User: The target is the bacterial UPF0102 protein SAMN02745883_00170.

Target sequence: MKNKELGDLGEKLAVEYIEDKGYKIVEKNFRCKFGEIDIIAKNDNFYIFIEVKTRKSLNFGRPIESITKNKINHITKTIFYYLNKNNIKNYNIRIDAVEIIIKDFKNYIINHIPNIYLY

Starting minibinder: NAFLENFKLKLRLLANVNADDDEEVQQALRQFARDIAQRIRELRESGDTEESREAVQAVKQFAFGEFPEPVQEVFEEFQ

The two are predicted to dock like this:
Amino acid sequence: MKNKELGDLGEKLAVEYIEDKGYKIVEKNFRCKFGEIDIIAKNDNFYIFIEVKTRKSLNFGRPIESITKNKINHITKTIFYYLNKNNIKNYNIRIDAVEIIIKDFKNYIINHIPNIYLY
Amino acid sequence: NAFLENFKLKLRLLANVNADDDEEVQQALRQFARDIAQRIRELRESGDTEESREAVQAVKQFAFGEFPEPVQEVFEEFQ
């Protein structure tokens, strides 16, 4: 499976997972000059900004690395740009990761990590 | 307290954004900071003085220079 096909499948699975959890998908693949966000979802009082990571199960397990200061800067600018562009006020925000580990179309694991930017 | 945890997250995000001469970034940062300041004023007006004090203390936990300049301008009232 090519990397693009793997990423597309991972994003589709992540969207289905998020919808099954009861969140409403607001935007997919939001991009601006500062960066990109794979999934933007919401519930009653939260906007949730989701990074999707997709990989094959045959790789050696690596610990999820800490978010670098530079990466935090880019995602934060992208979030602020999105909120301002859409005139969104008085919402709580959350930043999550959804890791999709794919063996094939029927065999995958979803690892949802809420609040990845806390430390 | 869910309010304070999310409030602190917002402050950490603001403190990790570099100063930038891009007008769209500056406007977004200023507006985000104004929304935070307005929320503190609303708590104060509703008589919720403990939460408003905790929110101001959360701002003060950051060295003021950690915030980008547009945010500093908005947060001056909390010095």
């Amino acid at each position: 499976m090519k990397n693009k096909e793997l990423g597309d499948l991972g994003e589709k699975l992540a969207v289905e997972y998020i919808e099954d959890k009861g969140y409403k998908i607001v935007e997919k693949n939001f991009r601006c000059k500062f960066g990109e966000i794979d999934i933007i979802a919401k519930n009653d009082n939260f906007y949730i900004f989701i990074e999707v990571k997709t990989r094959k199960s045959l790789n050696f397990g690596r610990p999820i690395e800490s978010i670098t200061k530079n990466k935090i800067n880019h995602i934060t600018k992208t979030i602020f740009y999105y909120l301002n562009k859409n005139n969104i006020k008085n919402y709580n925000i959350r930043i999550d990761a959804v890791e999709i580990i794919i063996k094939d179309f029927k065999n995958y694991i979803i690892n949802h990590i809420p609040n990845i930017y806390l430390y | 307290n869910a309010f304070l945890e999310n409030f602190k997250l917002k402050l950490r995000l603001l403190a990790n954004v570099n100063a930038d001469d891009d007008e769209e970034v500056q406007q977004a940062l200023r507006q985000f900071a104004r929304d935070i300041a307005q929320r503190i004023r609303e708590l104060r007006e509703s008589g919720d003085t403990e939460e408003s004090r905790e929110a101001v203390q959360a701002v003060k936990q950051f060295a003021f220079g950690e915030f980008p300049e547009p945010v500093q301008e908005v947060f001056e009232e909390f010095q």

How does this design sit?

Reply: Its first two helices surround target F80 with L13, L14, V17, A28, L29 and F32. Binder N6 and K10 hydrogen-bond to the backbone of target I93 and Y91, while binder D22 and E24 form salt bridges with target K33. All structures and binding changes here are computed predictions, unconfirmed by experiment.

User: Each candidate is compared with the best so far, the parent sequence. What does L14→M/F32→Y do?

Reply: Both original residues touch target F80, and binder F32 also meets target L83. The pair is predicted to be deleterious. The replacements keep those partners, though binder L13 loses target I95. The contacts offer no clear explanation.

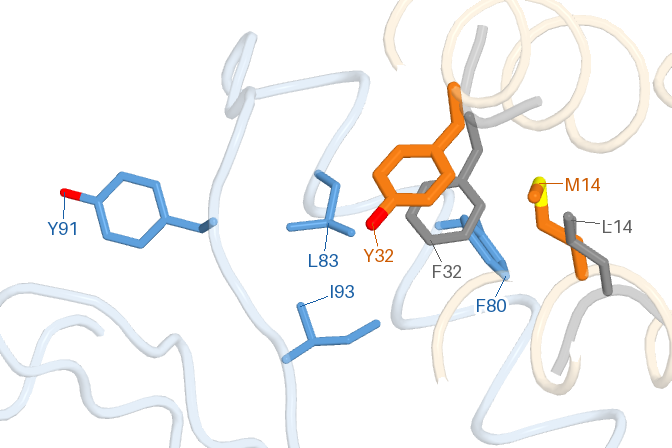
L14→M/F32→Y beside target F80 and L83, with old side chains gray, new ones orange and target residues blue. Dashes in these pictures mark polar contacts in a single prediction; the text follows the consensus of the predictions, so the two can differ.

User: And L9→F/N18→G?

Reply: Binder L9, in helix 1, lies against target I93 and Y117, and loop residue N18 makes a backbone hydrogen bond to target N73. Predicted affinity rises, and this becomes the parent sequence. F9 adds target I95 and L118, G18 only grazes target N73, and binder D20 gains target K77, while binder L13 loses target I95. The ring may fill this hydrophobic patch better, though glycine could also help by relaxing the loop.

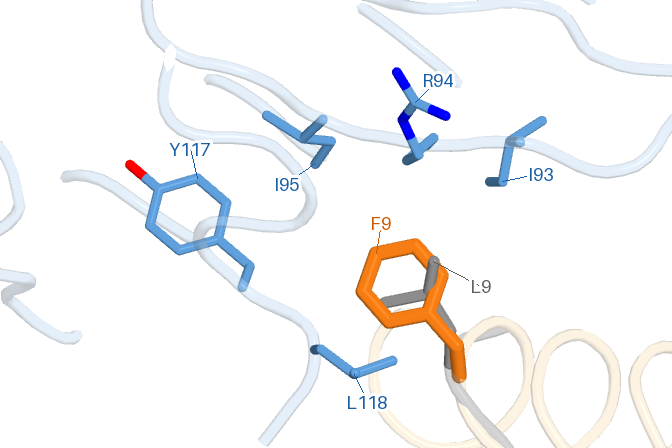
L9→F among target I93, I95, Y117 and L118.

User: What about K10→R/V17→I?

Reply: In helix 1, K10 bonds to the backbone of target Y91 and touches I93, while V17 meets target T76, K77 and F80. The candidate comes out behind in the prediction. Both replacements keep the same partners, so the contacts don't explain why.

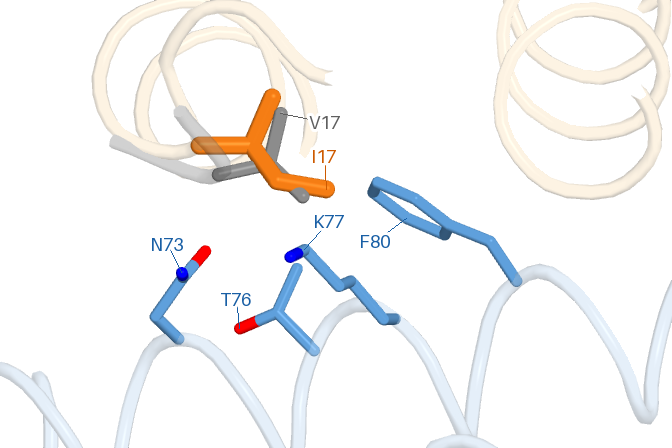
V17→I near target T76, K77 and F80.

User: How does A19→L/E24→K fare?

Reply: Loop residue A19 only brushes target K77, whereas E24, in helix 2, pairs with target K33 and touches Y81. The mutations are predicted to be harmful together. L19 finds no steady partner, and K24 keeps target Y81 but loses the salt bridge. Placing a positive charge near a lysine is a plausible cause.

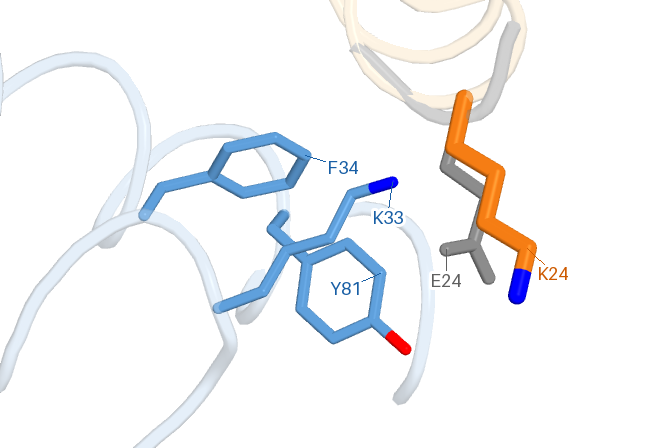
E24→K beside target K33, F34 and Y81.

User: What happens with N6→F/F9→R?

Reply: Binder N6 touches target N92 and bonds to the I93 backbone, and binder F9 covers target I93, I95, Y117 and L118. Predicted affinity falls. F6 meets target F46 and N92, R9 bonds to target N115 and touches L118, and binder R12 and L13 gain contacts at the target's C-terminus. These apparently cannot replace the lost backbone bond and aromatic packing.

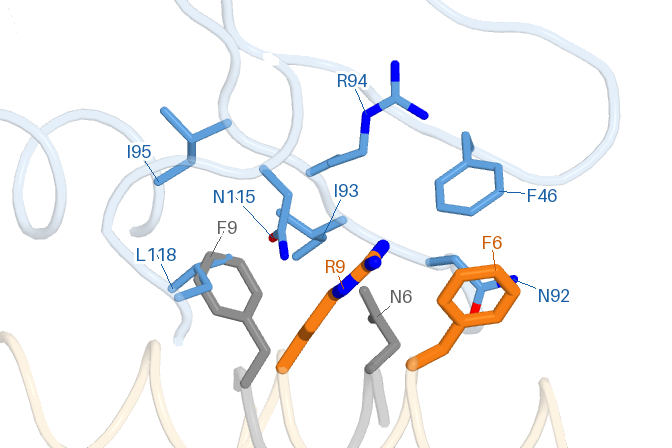
N6→F/F9→R with target F46, N92, I93, N115 and L118.

User: And V17→L/A28→Y?

Reply: Binder V17 rests on target T76, K77 and F80, and A28, in helix 2, on target F80 and N84. This is predicted to be deleterious. L17 adds target N73 and Y28 adds target F34 and Y81, but binder D20 and E24 lose their packing against target K77 and Y81. The added bulk may displace its neighbors.

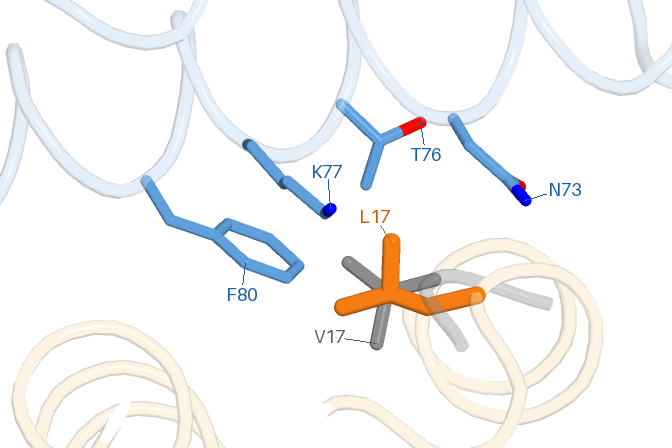
V17→L against target N73, T76, K77 and F80.

User: What does N6→F/F9→L give?

Reply: Binder N6 supplies the hydrogen bond to target I93, and binder F9 spans target I93, I95, Y117 and L118. Predicted affinity falls sharply. F6 touches target F46 and N92 without that bond, and L9 reaches only target L118. Both positions let go of the target's strand at I93, which probably loosens this end of the helix.

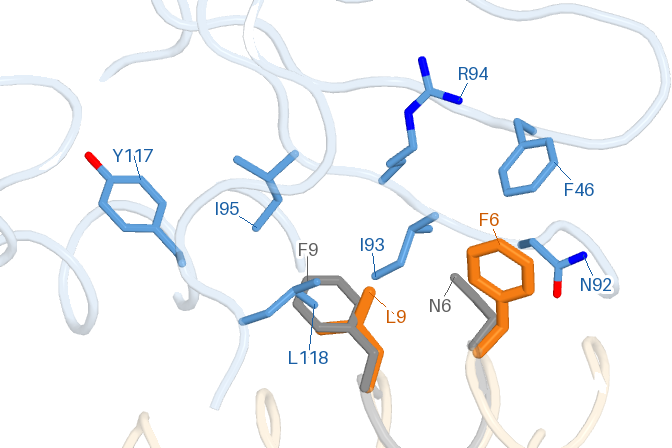
N6→F/F9→L near target F46, N92, I93 and L118.

User: What about A19→S alone?

Reply: Binder A19 skims target K77. The mutation is predicted to be neutral and is not kept. Serine makes the same glancing contact, suggesting that neither small side chain contributes much.

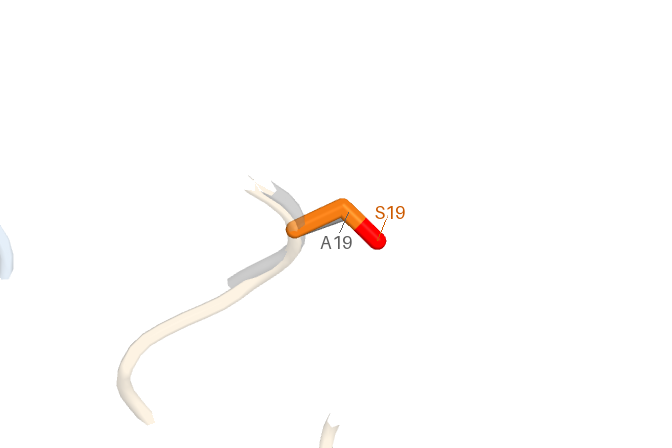
A19→S, with no target residue close enough to draw.

User: How about N16→R/Q31→S?

Reply: N16, in helix 1, hardly reaches target K69 and N73, and Q31, in helix 2, only grazes target N84 and K89. The pair is predicted to be beneficial, and both join the parent sequence. R16 hydrogen-bonds to the backbone of target Y117 and Y119, while S31 bonds to target N84. Each side chain seems to have a suitable length for its polar partner, but their contributions cannot be separated.

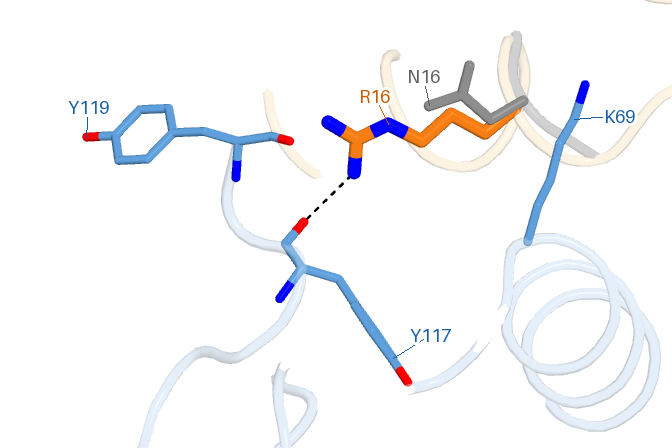
N16→R with target K69, Y117 and Y119.

User: What comes of F9→L/D35→M?

Reply: Binder F9 now touches target I93, I95 and L118. D35, in helix 2, meets target K89 and bonds to the N90 backbone. The candidate comes out far behind in the prediction. L9 keeps only target I93, M35 keeps only target K89, and binder V17 loses target F80. Reduced hydrophobic coverage and the missing hydrogen bond could both contribute.

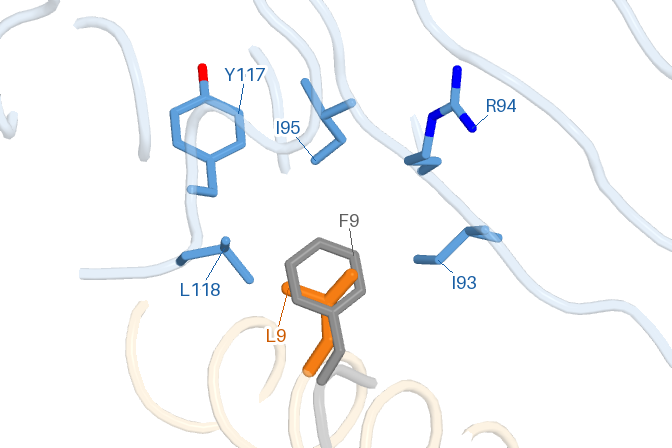
F9→L beside target I93, I95 and L118.

User: And D20→Y/A28→Y?

Reply: Loop residue D20 forms a salt bridge with target K77, and binder A28 sits against target F80 and N84. This is predicted to be very harmful. No reliable binding arrangement emerges, so new contacts are unknown. A lost charge pair and crowding at position 28 are possible reasons.

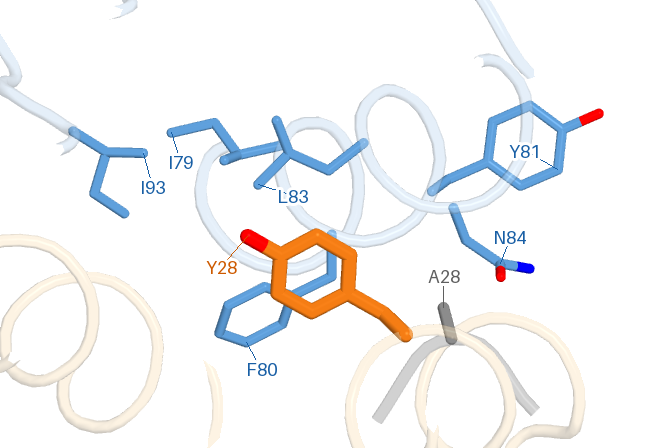
A28→Y laid onto the earlier design's pose, near target F80, Y81 and N84.

User: What does L13→F do?

Reply: L13, in helix 1, nestles among target T76, F80 and I93. Predicted affinity drops steeply. The ring keeps those partners and adds target I79 and I95, while binder K10 loses target I93. It may be too bulky to fit without disturbing the helix: touching more residues need not mean fitting better.

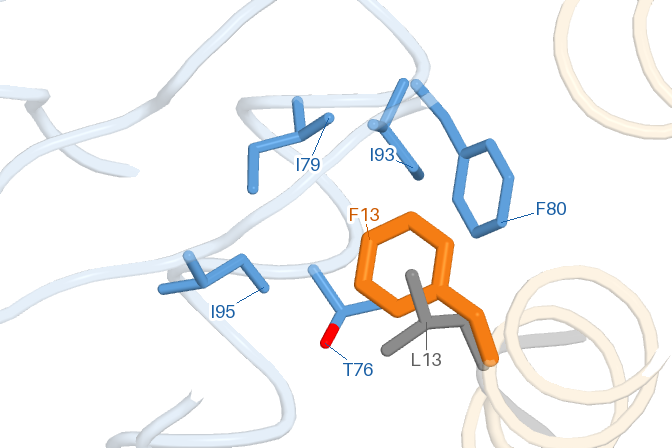
L13→F among target T76, I79, F80, I93 and I95.

User: How does V17→I/D22→F compare?

Reply: Binder V17 contacts target T76, K77 and F80, while loop residue D22 pairs with target K33 and touches F34. The combination is predicted to be strongly deleterious, and the binder cannot be placed with confidence. Removing the acid may matter, but V17→I also appears in an earlier losing pair, so the blame is unresolved.

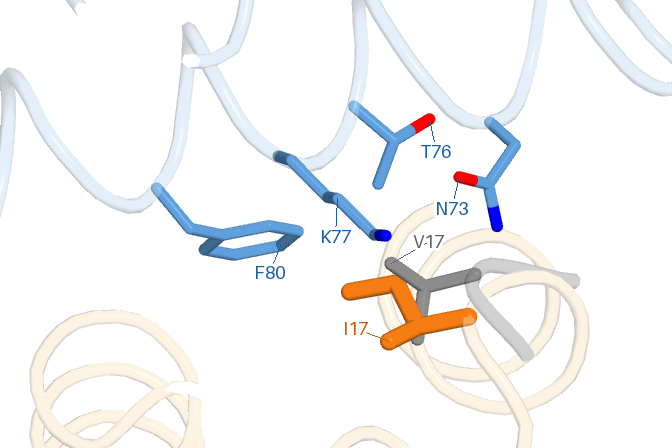
V17→I with target N73, T76, K77 and F80.

User: And L13→Y/E24→M?

Reply: Binder L13 faces target T76, F80 and I93, and binder E24 engages target K33 and Y81. Predicted affinity falls a long way, and the modelled complex is too uncertain to read contacts from. A large ring with a hydroxyl may suit this mostly nonpolar site poorly, and methionine cannot form the salt bridge.

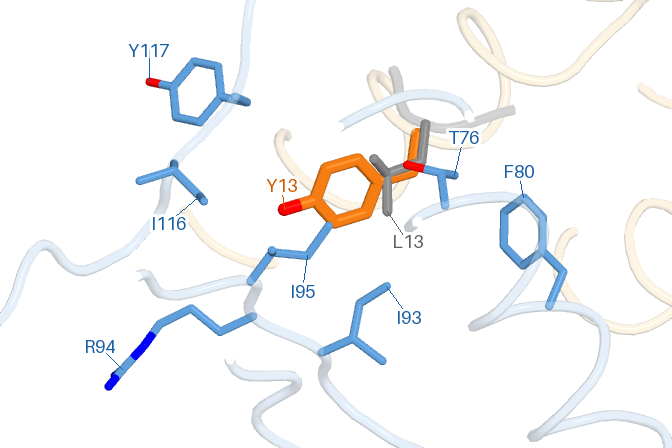
L13→Y near target T76, F80, I93 and I95.

User: What about L13→V/S31→Y?

Reply: Binder L13 touches target T76, F80 and I93, and binder S31 bonds to target N84. The candidate comes out behind in the prediction. V13 no longer reaches target I93. Y31 trades its bond to target N84 for backbone bonds to N87 and I88, and also touches target L83 and K89. That broader contact apparently fails to offset the losses.

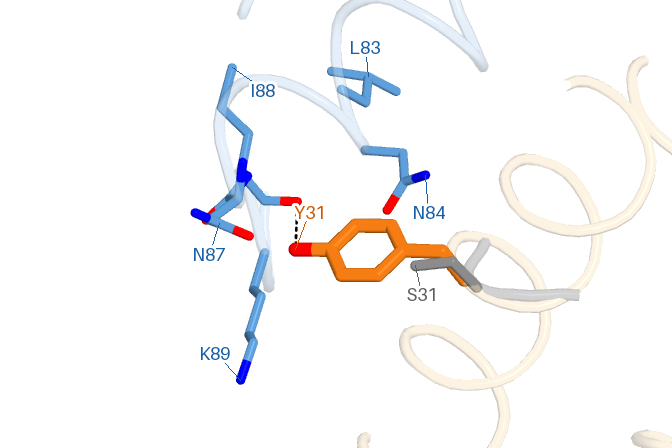
S31→Y beside target L83, N84, N87, I88 and K89.

User: What happens with E24→N?

Reply: Binder E24 has its salt bridge to target K33 and leans on Y81. The mutation is predicted to be harmful. N24 retains target Y81 but loses the bridge. As the only mutation here, it offers more direct evidence that glutamate's charge, and perhaps its reach, matters.

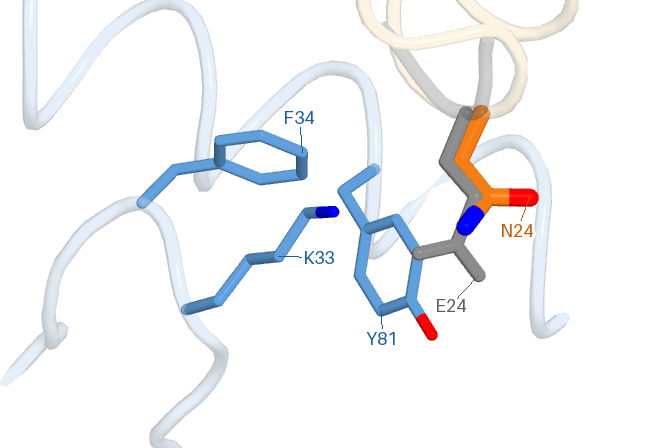
E24→N near target K33, F34 and Y81.

User: And F9→Y/R16→Y?

Reply: Binder F9 lies on target I93, I95 and L118, and binder R16 bonds to the backbone of target Y117 and Y119. Predicted affinity falls. Y9 gains backbone bonds to target I95 and I116 but loses its packing against I95. Y16 touches target K69, I72 and L118 without arginine's bonds, and binder R12 loses its bond to target L118. Releasing the target's C-terminal backbone may outweigh the gains.

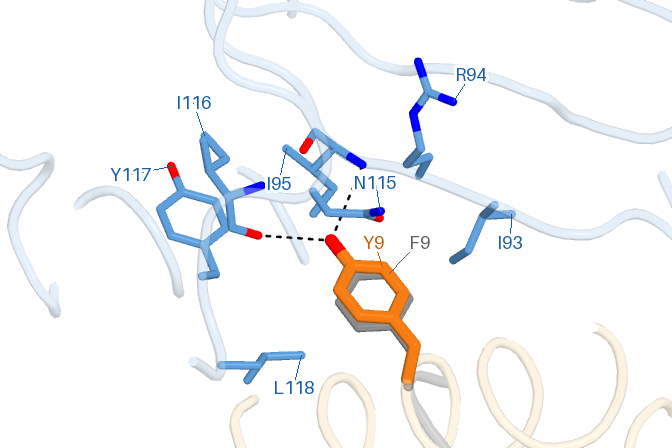
F9→Y among target I93, I95, I116 and L118.

User: What does V25→M do?

Reply: V25, in helix 2, touches only target F34. The mutation is predicted to be helpful and enters the parent sequence. M25 keeps that contact and extends to target K77 and F80. Its long, flexible side chain probably fills space between the target's loop and helix that valine cannot reach.

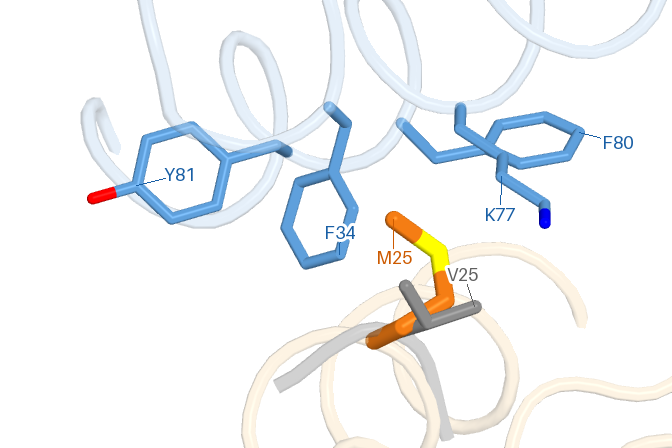
V25→M with target F34, K77 and F80.

User: How about L13→A?

Reply: Binder L13 sits against target T76, F80 and I93. This is predicted to be deleterious. A13 scarcely reaches target T76 and F80, binder F9 loses target L118, and binder R16 shifts its backbone bond from target Y119 to L118. Alanine probably leaves a gap. With valine apparently too short and aromatic rings too large, the site seems sized for leucine.

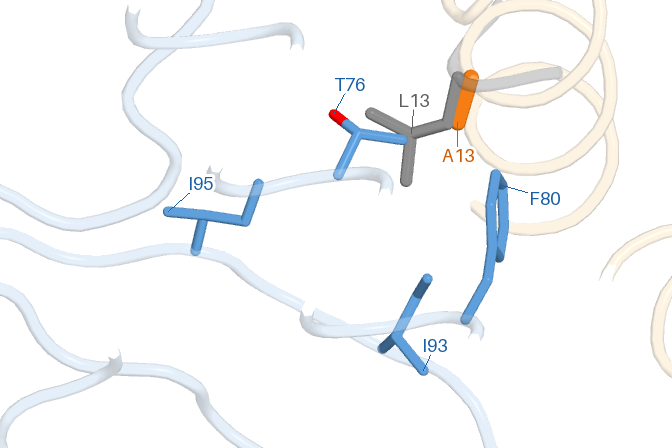
L13→A beside target T76, F80, I93 and I95.

User: Which design is best overall?

Reply: The one carrying L9→F/N16→R/N18→G/V25→M/Q31→S. It comes out far ahead of the start in the prediction, with a confidently modelled interface.

Final sequence: NAFLENFKFKLRLLARVGADDDEEMQQALRSFARDIAQRIRELRESGDTEESREAVQAVKQFAFGEFPEPVQEVFEEFQ

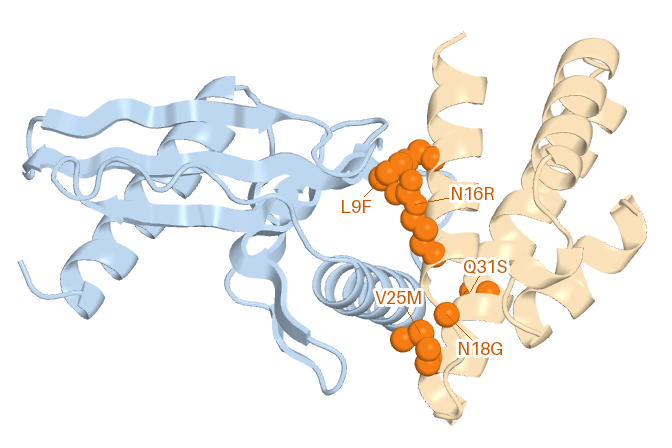
The final complex, with the target pale blue, the binder pale orange and the changed side chains as orange spheres.

User: What does this target want from a binder?

Reply: The predictions favor a closely fitted hydrophobic core over target F80 and the I93/I95 strand. On the binder, that means phenylalanine at 9, leucine at 13 and the longer methionine at 25, supported by L14, V17, A28, L29 and F32.

Around that core, they favor acids at binder 22 and 24 facing target K33, and at 20 facing target K77. Binder N6, K10, R16 and D35 supply hydrogen bonds to the target's backbone, and a small polar residue at 31 reaches target N84. The preferences at 13, 24 and 25 rest on single mutations; the others are inferred from paired mutations or contacts alone.

The predictions argue against resizing binder L13, enlarging 17 or 28, removing the acids, or trading the existing backbone hydrogen bonds for bulk, even when the larger side chain touches more of the target.